# Tuning an antibody against the toxin RelE3

The target, toxin RelE3: MITCSYKKTFLKDLVNLPSVYRERIEKLVFEEIPEFDNIFGTLDIKKMRGYRDYYRIRVGKYRIGCKVESENRIIFYRVKSRDDIYKVFP

The starting antibody Fv, with its heavy-chain and light-chain variable domains: VH: EVQLVESGGGLVQPGGSLRLSCAASGFTFSRKGMNWVRQAPGKGLEWVSWINKAGNEIYYADSVKGRFTISRDNAKNSLSLQMNSLRDEDTAVYYCARSRRYLFGFNIRVWGQGTTVTVSS VL: DIQMTQSPSSVSASVGDRVTITCRASQGIDKFLAWYQQKPGKAPKFLIYAASLLLSGVPSRFSGSGSGTDFTLTISSLQPEDFATYYCLQVFSEPWTFGGGTKVEIK

Computed backbone of the complex, before any changes:
């Protein structure tokens, strides 16, 4: 079980996604990730260079910027295209 | 494939009882909240009841409170609705439905095909 | 309990027409509103959540708007497969309540 938290900015970003990606990411962050045993075993997730606790999750052409505070605690900050995520996250 | 299959509908006299069942497959049933929704012949949809994934938080529509009991068996992937003290106005198609978390709350995503309950003298 | 008042109860329209359906909540529900489509003998189909967000696979001729108490579903150019009954559902608080439905019929 993973404890998930969502920043208001993440929720605003999510509203603006194309419907296919919005639904896919909603399912991932609201249903699937909370049910995982650990974050790193099942996601296309990579650490942000130069940052200790900040990661991005790849979903097609989109990136979810998040903070991983422990194996079982994740905070979702932003979701943007690959080209835009690094302008706003971390 | 996600499926919800209702059963147990039939003809019953006023004041009688009936138990509906819903068999769930194609998803992790024990991790989803479940609903009953009904529709009287030629009428609109009416939400009847909801039960959380653990089975320890339950809500009912006022029209059925005290007469209907929702329950679930997570080991058998089944949802149930025990209907007692049935009235003519309980005549409806009863749908089993799965809700899922979205932006702005939970919403019903998946519906069964329904089972018909007829309460008639 | 929150009452949902849906109007009109029916509309007669031709293919290509613009159809607008409204729902009003008896109290503020923010954007906690969904729209469903139902064809005779079938279970409802989920169209829109959060008042305005389309499910994937729902044609772009469908749109939703509103927040608070007043909500609309619009079909910009009605197609033969859109003749059905449409329901709003508030998911703000239990008990969840549907609107009374709007039957869209071929003229």
């Amino acid at each position: 079980m993973i404890t998930c938290s969502y920043k208001k900015t993440f929720l605003k970003d999510l509203v603006n996604l194309p419907s296919v990606y919005r639904e896919r990411i909603e399912k991932l962050v609201f249903e699937e990730i909370p049910e995982f045993d650990n974050i790193f075993g099942t996601l296309d997730i990579k650490k942000m260079r130069g940052y200790r606790d900040y990661y991005r999750i790849r979903v097609g052409k989109y990136r979810i910027g998040c903070k991983v505070e422990s194996e079982n605690r994740i905070i979702f900050y932003r979701v943007k295209s690959r080209d835009d995520i690094y302008k706003v996250f971390p | 494939e996600v499926q919800l299959v209702e059963s147990g509908g039939g003809l019953v006299q006023p004041g009688g009882s009936l138990r509906l069942s819903c068999a769930a497959s194609g998803f992790t049933f024990s991790r989803k909240g479940m609903n009953w929704v009904r529709q009287a012949p030629g009428k609109g949809l009416e939400w009847v009841s909801w039960i959380n994934k653990a089975g320890n938080e339950i809500y009912y529509a006022d029209s059925v409170k005290g007469r209907f009991t929702i329950s679930r068996d997570n080991a058998k992937n089944s949802l149930s609705l025990q209907m007692n003290s049935l009235r003519d106005e309980d005549t409806a198609v009863y749908y089993c439905a799965r809700s899922r978390r979205y932006l702005f709350g939970f919403n019903i995503r998946v519906w069964g095909q329904g089972t018909t309950v007829t309460v008639s003298s | 309990d929150i009452q949902m008042t849906q109007s009109p109860s029916s509309v007669s329209a031709s293919v290509g027409d613009r159809v607008t359906i409204t729902c009003r909540a008896s109290q503020g529900i923010d954007k906690f509103l969904a729209w469903y489509q139902q064809k005779p003998g079938k279970a409802p189909k989920f169209l829109i959540y959060a008042a305005s967000l389309l499910l994937s696979g729902v044609p772009s001729r469908f749109s939703g708007s509103g927040s608070g108490t007043d909500f609309t579903l619009t079909i910009s150019s009605l197609q033969p497969e859109d003749f059905a009954t449409y329901y709003c559902l508030q998911v703000f608080s239990e008990p969840w309540t549907f609107g009374g439905g709007t039957k869209v019929e071929i003229k």

The site on RelE3 is mostly helical. It offers a hydrophobic patch (Leu11, Leu14, Val15 and Phe30) and a series of glutamates (Glu23, Glu26, Glu31 and Glu35), interspersed with basic Arg22 and Lys27. The antibody's CDR-H3 loop covers the patch, CDR-H1 reaches target Glu35, and CDR-L2 lies along target Val20, Arg22 and Glu23.

Antibody residues are marked heavy-chain or light-chain, and numbering is sequential along each chain. All structures and binding effects here are computed rather than measured, so they may be mistaken. Each round is compared with the working design, the best variant up to that point.

## 1. What does heavy-chain L103V do?

Predicted affinity is higher, and this variant becomes the working design. Like the leucine before it, heavy-chain Val103 in CDR-H3 nestles against target Leu11, Leu14 and Val15, while its backbone hydrogen-bonds to target Glu26. The unchanged contacts do not explain the gain, though a shorter, beta-branched side chain may fit the patch more comfortably.

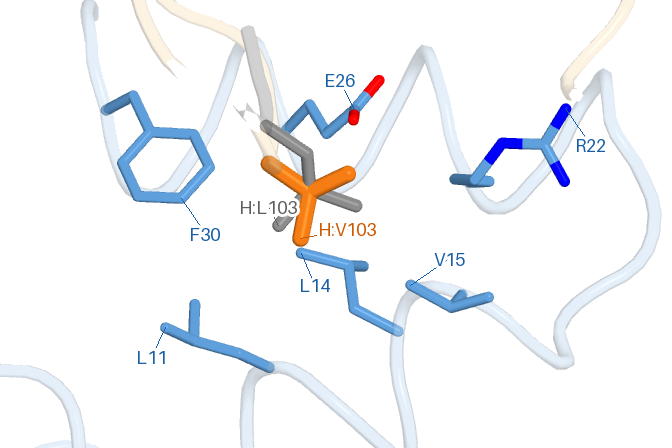
Heavy-chain L103V is shown with the old side chain in gray, the new one in orange, and target residues including Leu11, Leu14, Val15 and Glu26 in blue. In every panel, a dashed line is a polar contact in that particular model; the description keeps to bonds found in a majority of the models.

## 2. How do heavy-chain R31K, R101W and Y102N fare with light-chain S56H?

They give much lower predicted affinity and are dropped. In the working design, heavy-chain Arg31 forms a salt bridge with target Glu35, and heavy-chain Arg101 and Tyr102 rest against target Phe30 and Glu26, respectively. Light-chain Ser56 touches target Val20 and hydrogen-bonds to Glu23. The variant cannot be placed reliably on the target, and the loss cannot be assigned to any single mutation.

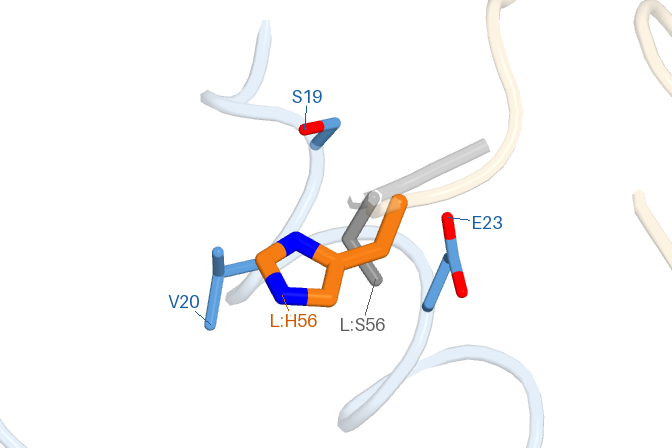
Light-chain S56H appears beside target Ser19, Val20 and Glu23.

## 3. What happens with light-chain L55Y?

Modelled affinity is much lower, so the leucine stays. Light-chain Leu55, in CDR-L2, lies against target Glu23. A longer, rigid aromatic side chain may crowd this spot, but that is an inference, since the variant's binding geometry is uncertain.

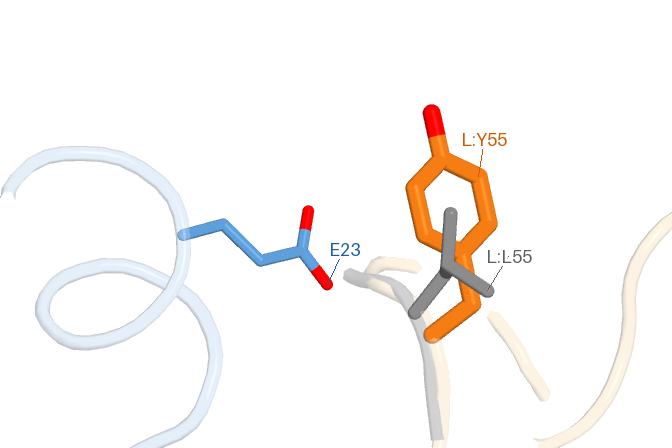
Light-chain L55Y is drawn with target Glu23.

## 4. What comes of heavy-chain R100Q and R101L?

The pair lowers predicted affinity and is not kept. Heavy-chain Arg100 contacts target Lys27 and Glu31 and hydrogen-bonds to the backbone of Glu23, whereas glutamine retains only the Glu31 contact. Heavy-chain Leu101 still meets target Phe30. Elsewhere, heavy-chain Arg109 loses its salt bridge to target Glu23. The missing polar contacts may account for the decline, although neither mutation is tested alone.

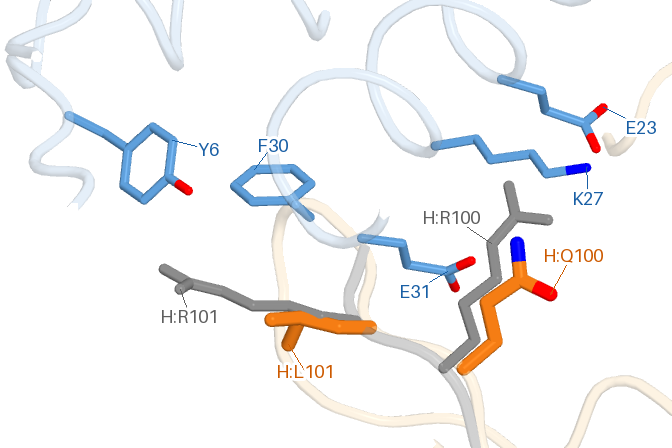
Heavy-chain R100Q and R101L are shown with target Tyr6, Glu23, Lys27, Phe30 and Glu31.

## 5. What do light-chain Y49W and L55H do?

Computed affinity is much lower, and the working design stands. Light-chain Tyr49, a framework residue, leans on target Glu26 and hydrogen-bonds to it and to target Arg22. Tryptophan is bulkier and lacks the hydroxyl, while light-chain His55 puts a polar ring where leucine meets target Glu23. Either could matter, but there is no dependable model of the complex to show how.

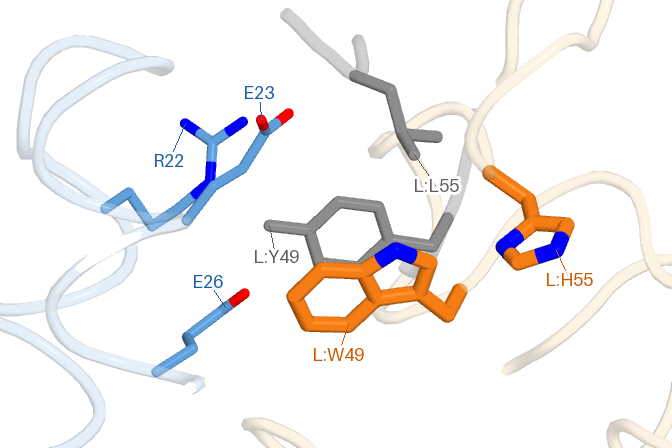
Light-chain Y49W and L55H appear with target Arg22, Glu23 and Glu26.

## 6. How do heavy-chain K32Y and R101V fare?

Predicted affinity is lower, so both are set aside. In CDR-H1, heavy-chain Lys32 forms a salt bridge with target Glu31, which tyrosine exchanges for a hydrogen bond and close packing. Heavy-chain Val101 keeps the contact with target Phe30 and adds a backbone hydrogen bond to Glu31, but heavy-chain Val103 loses touch with target Leu14. The lost charge pairing and hydrophobic contact may outweigh the additions.

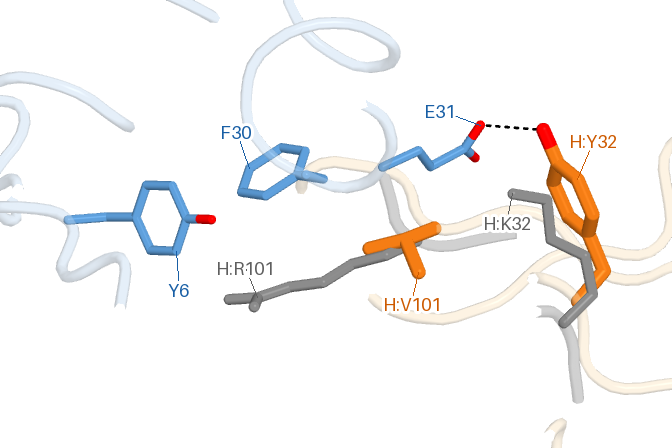
Heavy-chain K32Y and R101V are drawn near target Tyr6, Phe30 and Glu31.

## 7. What happens with heavy-chain F104Y and light-chain E94T?

Together they give higher predicted affinity, and both join the working design. Heavy-chain residue 104 only grazes target Val15 with either ring. Light-chain residue 94, in CDR-L3, makes no lasting contact with the target before or after. Removing a negative charge might help near an acidic site, but the contacts do not explain the gain.

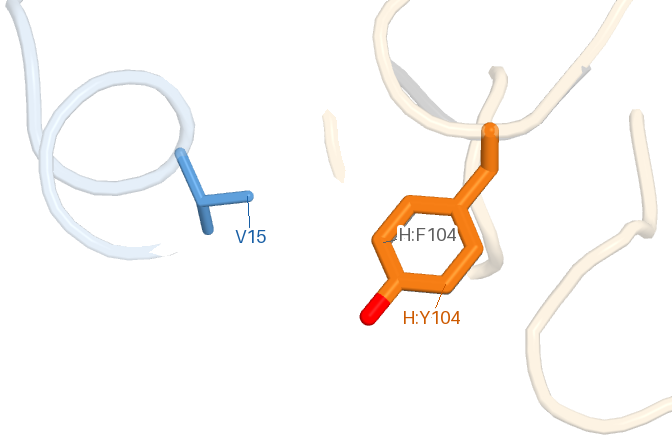
Heavy-chain F104Y is shown beside target Val15.

## 8. What does heavy-chain R100L do?

Predicted affinity is essentially unchanged, and the working design keeps its arginine. Leucine gives up the hydrogen bond to the target's Glu23 backbone and the contact with Lys27, and only brushes Glu31. The arginine's contacts may be worth little overall, perhaps because immobilizing a long, charged side chain has its own cost.

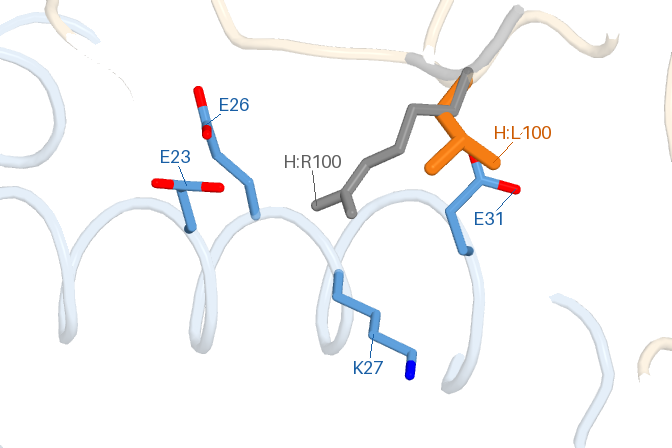
Heavy-chain R100L appears with target Glu23, Glu26, Lys27 and Glu31.

## 9. What comes of heavy-chain Y102F and V103I?

Modelled affinity is lower, and neither is carried forward. Heavy-chain Phe102 still rests against target Glu26. Heavy-chain Ile103 keeps the backbone hydrogen bond to Glu26 and the contact with target Leu11, but loses Leu14 and Val15. As in round 1, a side chain larger than valine seems to fit less well, though the missing tyrosine hydroxyl could also contribute.

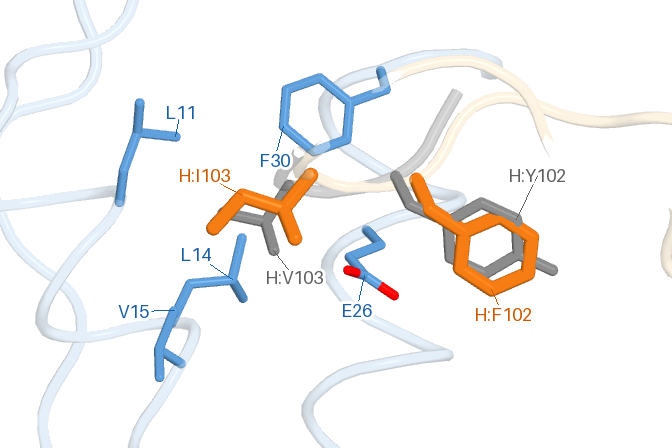
Heavy-chain Y102F and V103I are drawn with target Leu11, Leu14, Val15, Glu26 and Phe30.

## 10. How does light-chain L53E fare?

This mutation makes predicted affinity much lower and is discarded. Light-chain Leu53 sits against target Val15 and Arg22. Glutamate could in principle pair with that arginine, yet no convincing bound arrangement emerges. The position probably calls for a nonpolar surface against the valine and the arginine's hydrocarbon stem, where burying a charge would be costly.

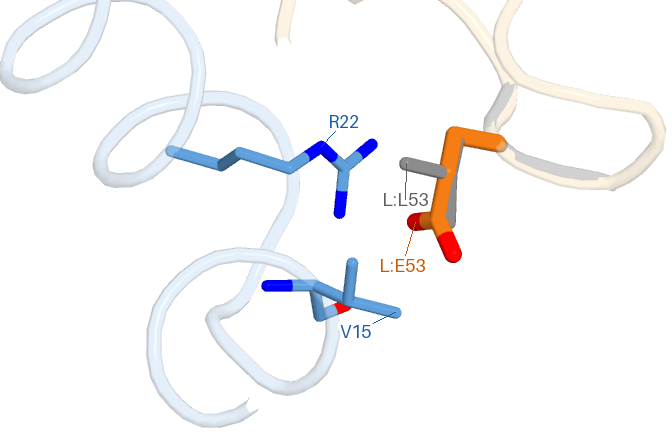
Light-chain L53E, laid onto the earlier design's pose, is shown with target Val15 and Arg22.

## 11. What do heavy-chain R101T and Y102Q do?

Expected affinity is much lower, leaving the working design as it is. Heavy-chain Arg101 and Tyr102 offer broad surfaces to target Phe30 and Glu26. Smaller polar side chains may cover them poorly, although the variant's position is too uncertain to confirm this.

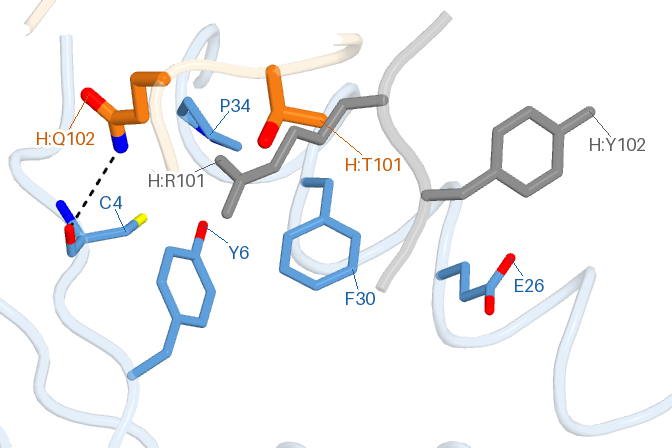
Heavy-chain R101T and Y102Q appear with target residues including Tyr6, Glu26 and Phe30.

## 12. What happens with heavy-chain K32Y, R101V, Y104F and R109D?

Predicted affinity stays about level, and the set is not adopted. Heavy-chain Tyr32 again trades the salt bridge to target Glu31 for a hydrogen bond. Heavy-chain Val101 still meets target Phe30, and heavy-chain Phe104 skims target Val15. Heavy-chain Asp109 loses the arginine's faint contact with target Glu23. Since K32Y and R101V lower predicted affinity in round 6, other differences may compensate here, but the contacts do not show how.

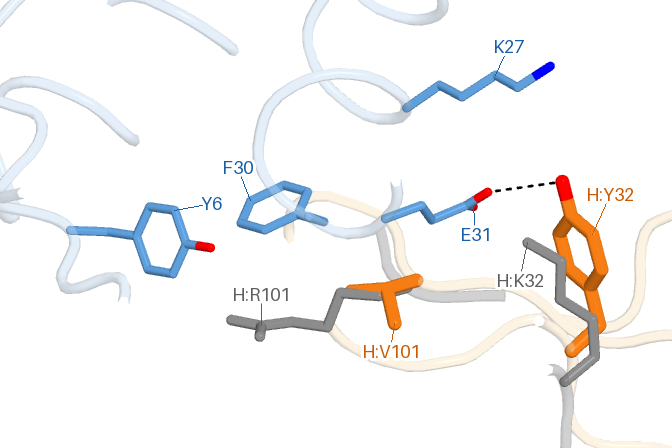
Heavy-chain K32Y and R101V are shown with target Tyr6, Lys27, Phe30 and Glu31.

## 13. How do heavy-chain F29L, R100L and R109D fare with light-chain L54E?

Computed affinity is higher, and all four enter the working design. Heavy-chain Leu100 settles against target Glu31, giving up the arginine's contacts with Glu23 and Lys27. Heavy-chain Leu29 and Asp109 have no stable partner on the target. Light-chain Glu54 preserves the backbone hydrogen bond to target Arg22, and its charge may suit that neighbor, though no salt bridge appears. R100L alone is neutral in round 8, so the gain seems to need at least one of the other mutations.

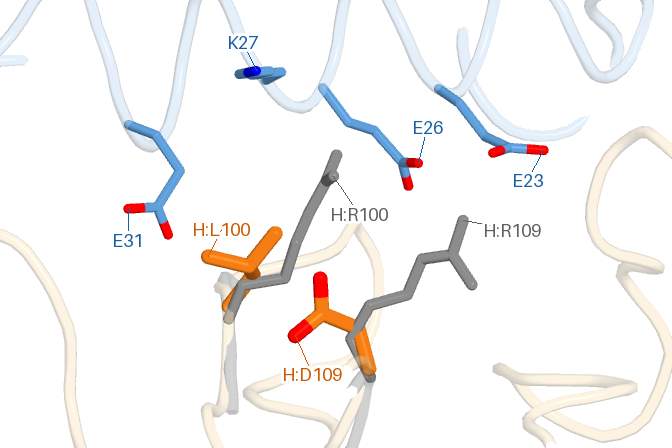
Heavy-chain R100L and R109D are drawn with target Glu23, Glu26, Lys27 and Glu31.

## 14. What comes of heavy-chain K53N, R101Y and Y102I with light-chain E54K?

The result is much lower predicted affinity, and none is kept. Asparagine removes the charge that pairs heavy-chain Lys53, in CDR-H2, with target Glu35. Also replaced are heavy-chain Arg101, which now lies against target Tyr6 and Phe30, and the heavy-chain Tyr102 ring beside target Glu26. Light-chain Lys54 might repel target Arg22. Without a reliable structure or separate variants, these remain possibilities.

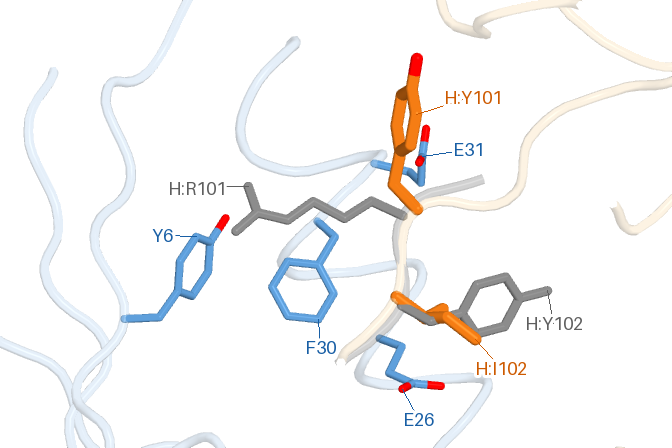
Heavy-chain R101Y and Y102I, laid onto the earlier design's pose, appear with target Tyr6, Glu26, Phe30 and Glu31.

## 15. What do heavy-chain K32Y, R101V and V103A do with light-chain E54L?

Modelled affinity is much lower, so the working design holds. The set removes the heavy-chain Lys32 charge facing target Glu31 and the light-chain Glu54 charge near target Arg22, and shortens the side chain against target Tyr6 and Phe30. Heavy-chain Ala103 may also be too small to span target Leu11, Leu14 and Val15. How this variant would sit is unresolved.

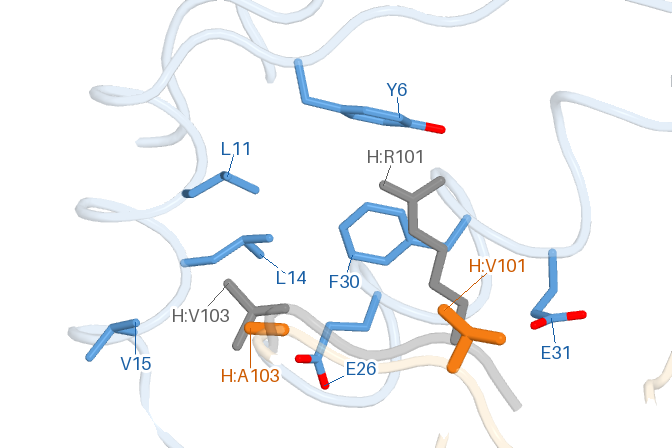
Heavy-chain R101V and V103A, laid onto the earlier design's pose, are shown with target residues including Tyr6, Leu11, Leu14, Val15 and Phe30.

## 16. What happens with heavy-chain K53A and V103A plus light-chain E54Y and L55F?

These mutations give much lower predicted affinity and are dropped. The alanines remove the charge paired with target Glu35 and trim the side chain on the hydrophobic patch. In CDR-L2, aromatic rings replace the residues beside target Arg22 and Glu23. The result echoes rounds 3 and 15, but the modelled complex is unreliable and no cause is isolated.

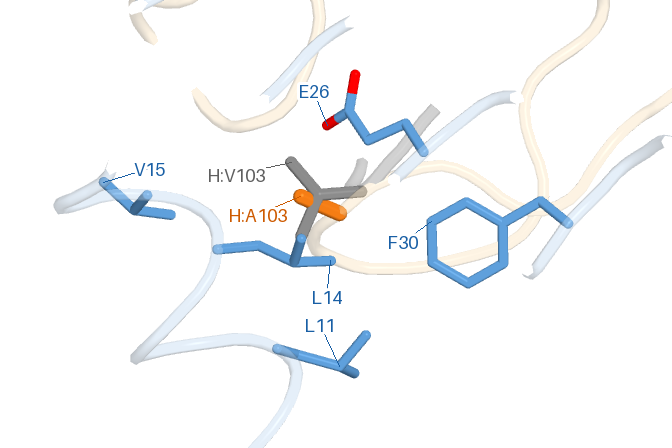
Heavy-chain V103A is drawn with target Leu11, Leu14, Val15, Glu26 and Phe30.

## 17. How do heavy-chain Y102W and Y104H fare?

Predicted affinity is much lower, so both tyrosines stay. Heavy-chain Trp102 reaches target Glu23 as well as Glu26, while heavy-chain His104 loses the glancing contact with target Val15. Between them, heavy-chain Val103 loses target Leu11 and Leu14. The new neighbors may shift the loop off the hydrophobic patch, a loss that the added contact does not appear to repay.

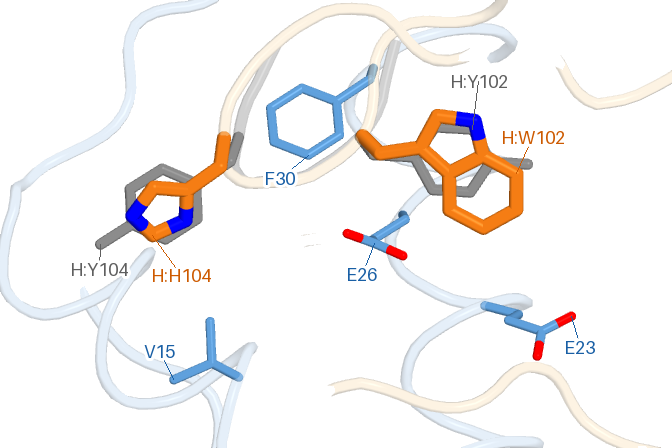
Heavy-chain Y102W and Y104H appear with target Val15, Glu23, Glu26 and Phe30.

## 18. What do heavy-chain L100R and light-chain E54L do?

They lower computed affinity and are not adopted. Heavy-chain Arg100 regains its contact with target Lys27 and its hydrogen bond to the Glu23 backbone, but no longer rests on Glu31. Heavy-chain Arg101 also loses its backbone hydrogen bond to target Glu31. Light-chain Leu54 keeps the backbone bond to target Arg22. At least one of these two positions therefore seems to contribute to the gain in round 13.

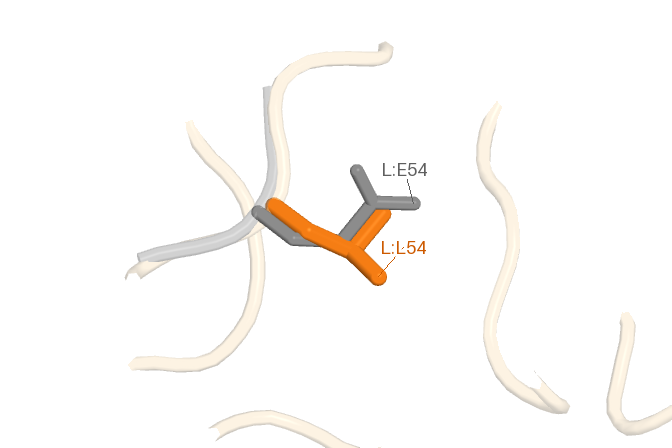
Light-chain E54L is shown alone, with no target residue close enough to be drawn.

## The resulting design

The best design overall comes from round 13, with much higher predicted affinity than the start and a confidently modelled interface. It carries heavy-chain F29L, R100L, L103V, F104Y and R109D, with light-chain L54E and E94T.

Its sequence: VH: EVQLVESGGGLVQPGGSLRLSCAASGFTLSRKGMNWVRQAPGKGLEWVSWINKAGNEIYYADSVKGRFTISRDNAKNSLSLQMNSLRDEDTAVYYCARSLRYVYGFNIDVWGQGTTVTVSS VL: DIQMTQSPSSVSASVGDRVTITCRASQGIDKFLAWYQQKPGKAPKFLIYAASLELSGVPSRFSGSGSGTDFTLTISSLQPEDFATYYCLQVFSTPWTFGGGTKVEIK

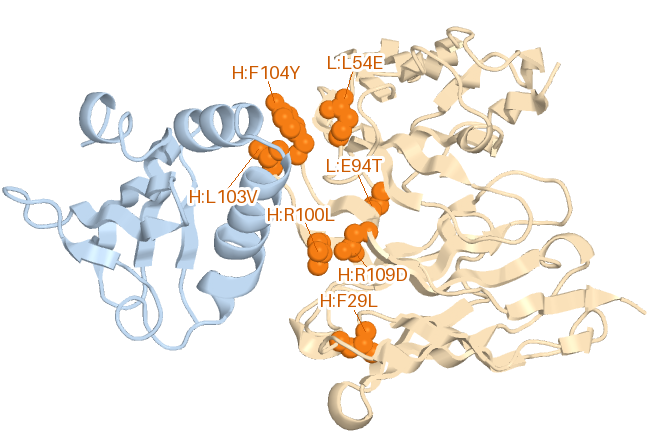
The final complex is shown with the target in pale blue, the antibody in pale orange, and side chains that differ from the start as orange spheres.

## What RelE3 wants from a binder

In CDR-H3, the predictions favor a compact hydrophobic residue, heavy-chain Val103, against target Leu11, Leu14 and Val15. Leucine does less well, as do combinations containing isoleucine or alanine. Beside it they favor heavy-chain Tyr102 on target Glu26 and the long heavy-chain Arg101 across target Tyr6 and Phe30, though these two are only changed alongside other residues.

Around that core, the favored design pairs heavy-chain Lys32 and Lys53 with target Glu31 and Glu35. Positive charge is not needed everywhere, since heavy-chain position 100 accepts leucine.

On the light chain, the predictions favor leucines at 53 and 55, with Tyr49 and Ser56 supplying hydrogen bonds to the target's Arg22–Glu26 stretch. They argue against glutamate at light-chain 53, rings at light-chain 55, and CDR-H3 changes that loosen the valine's hold on the hydrophobic patch.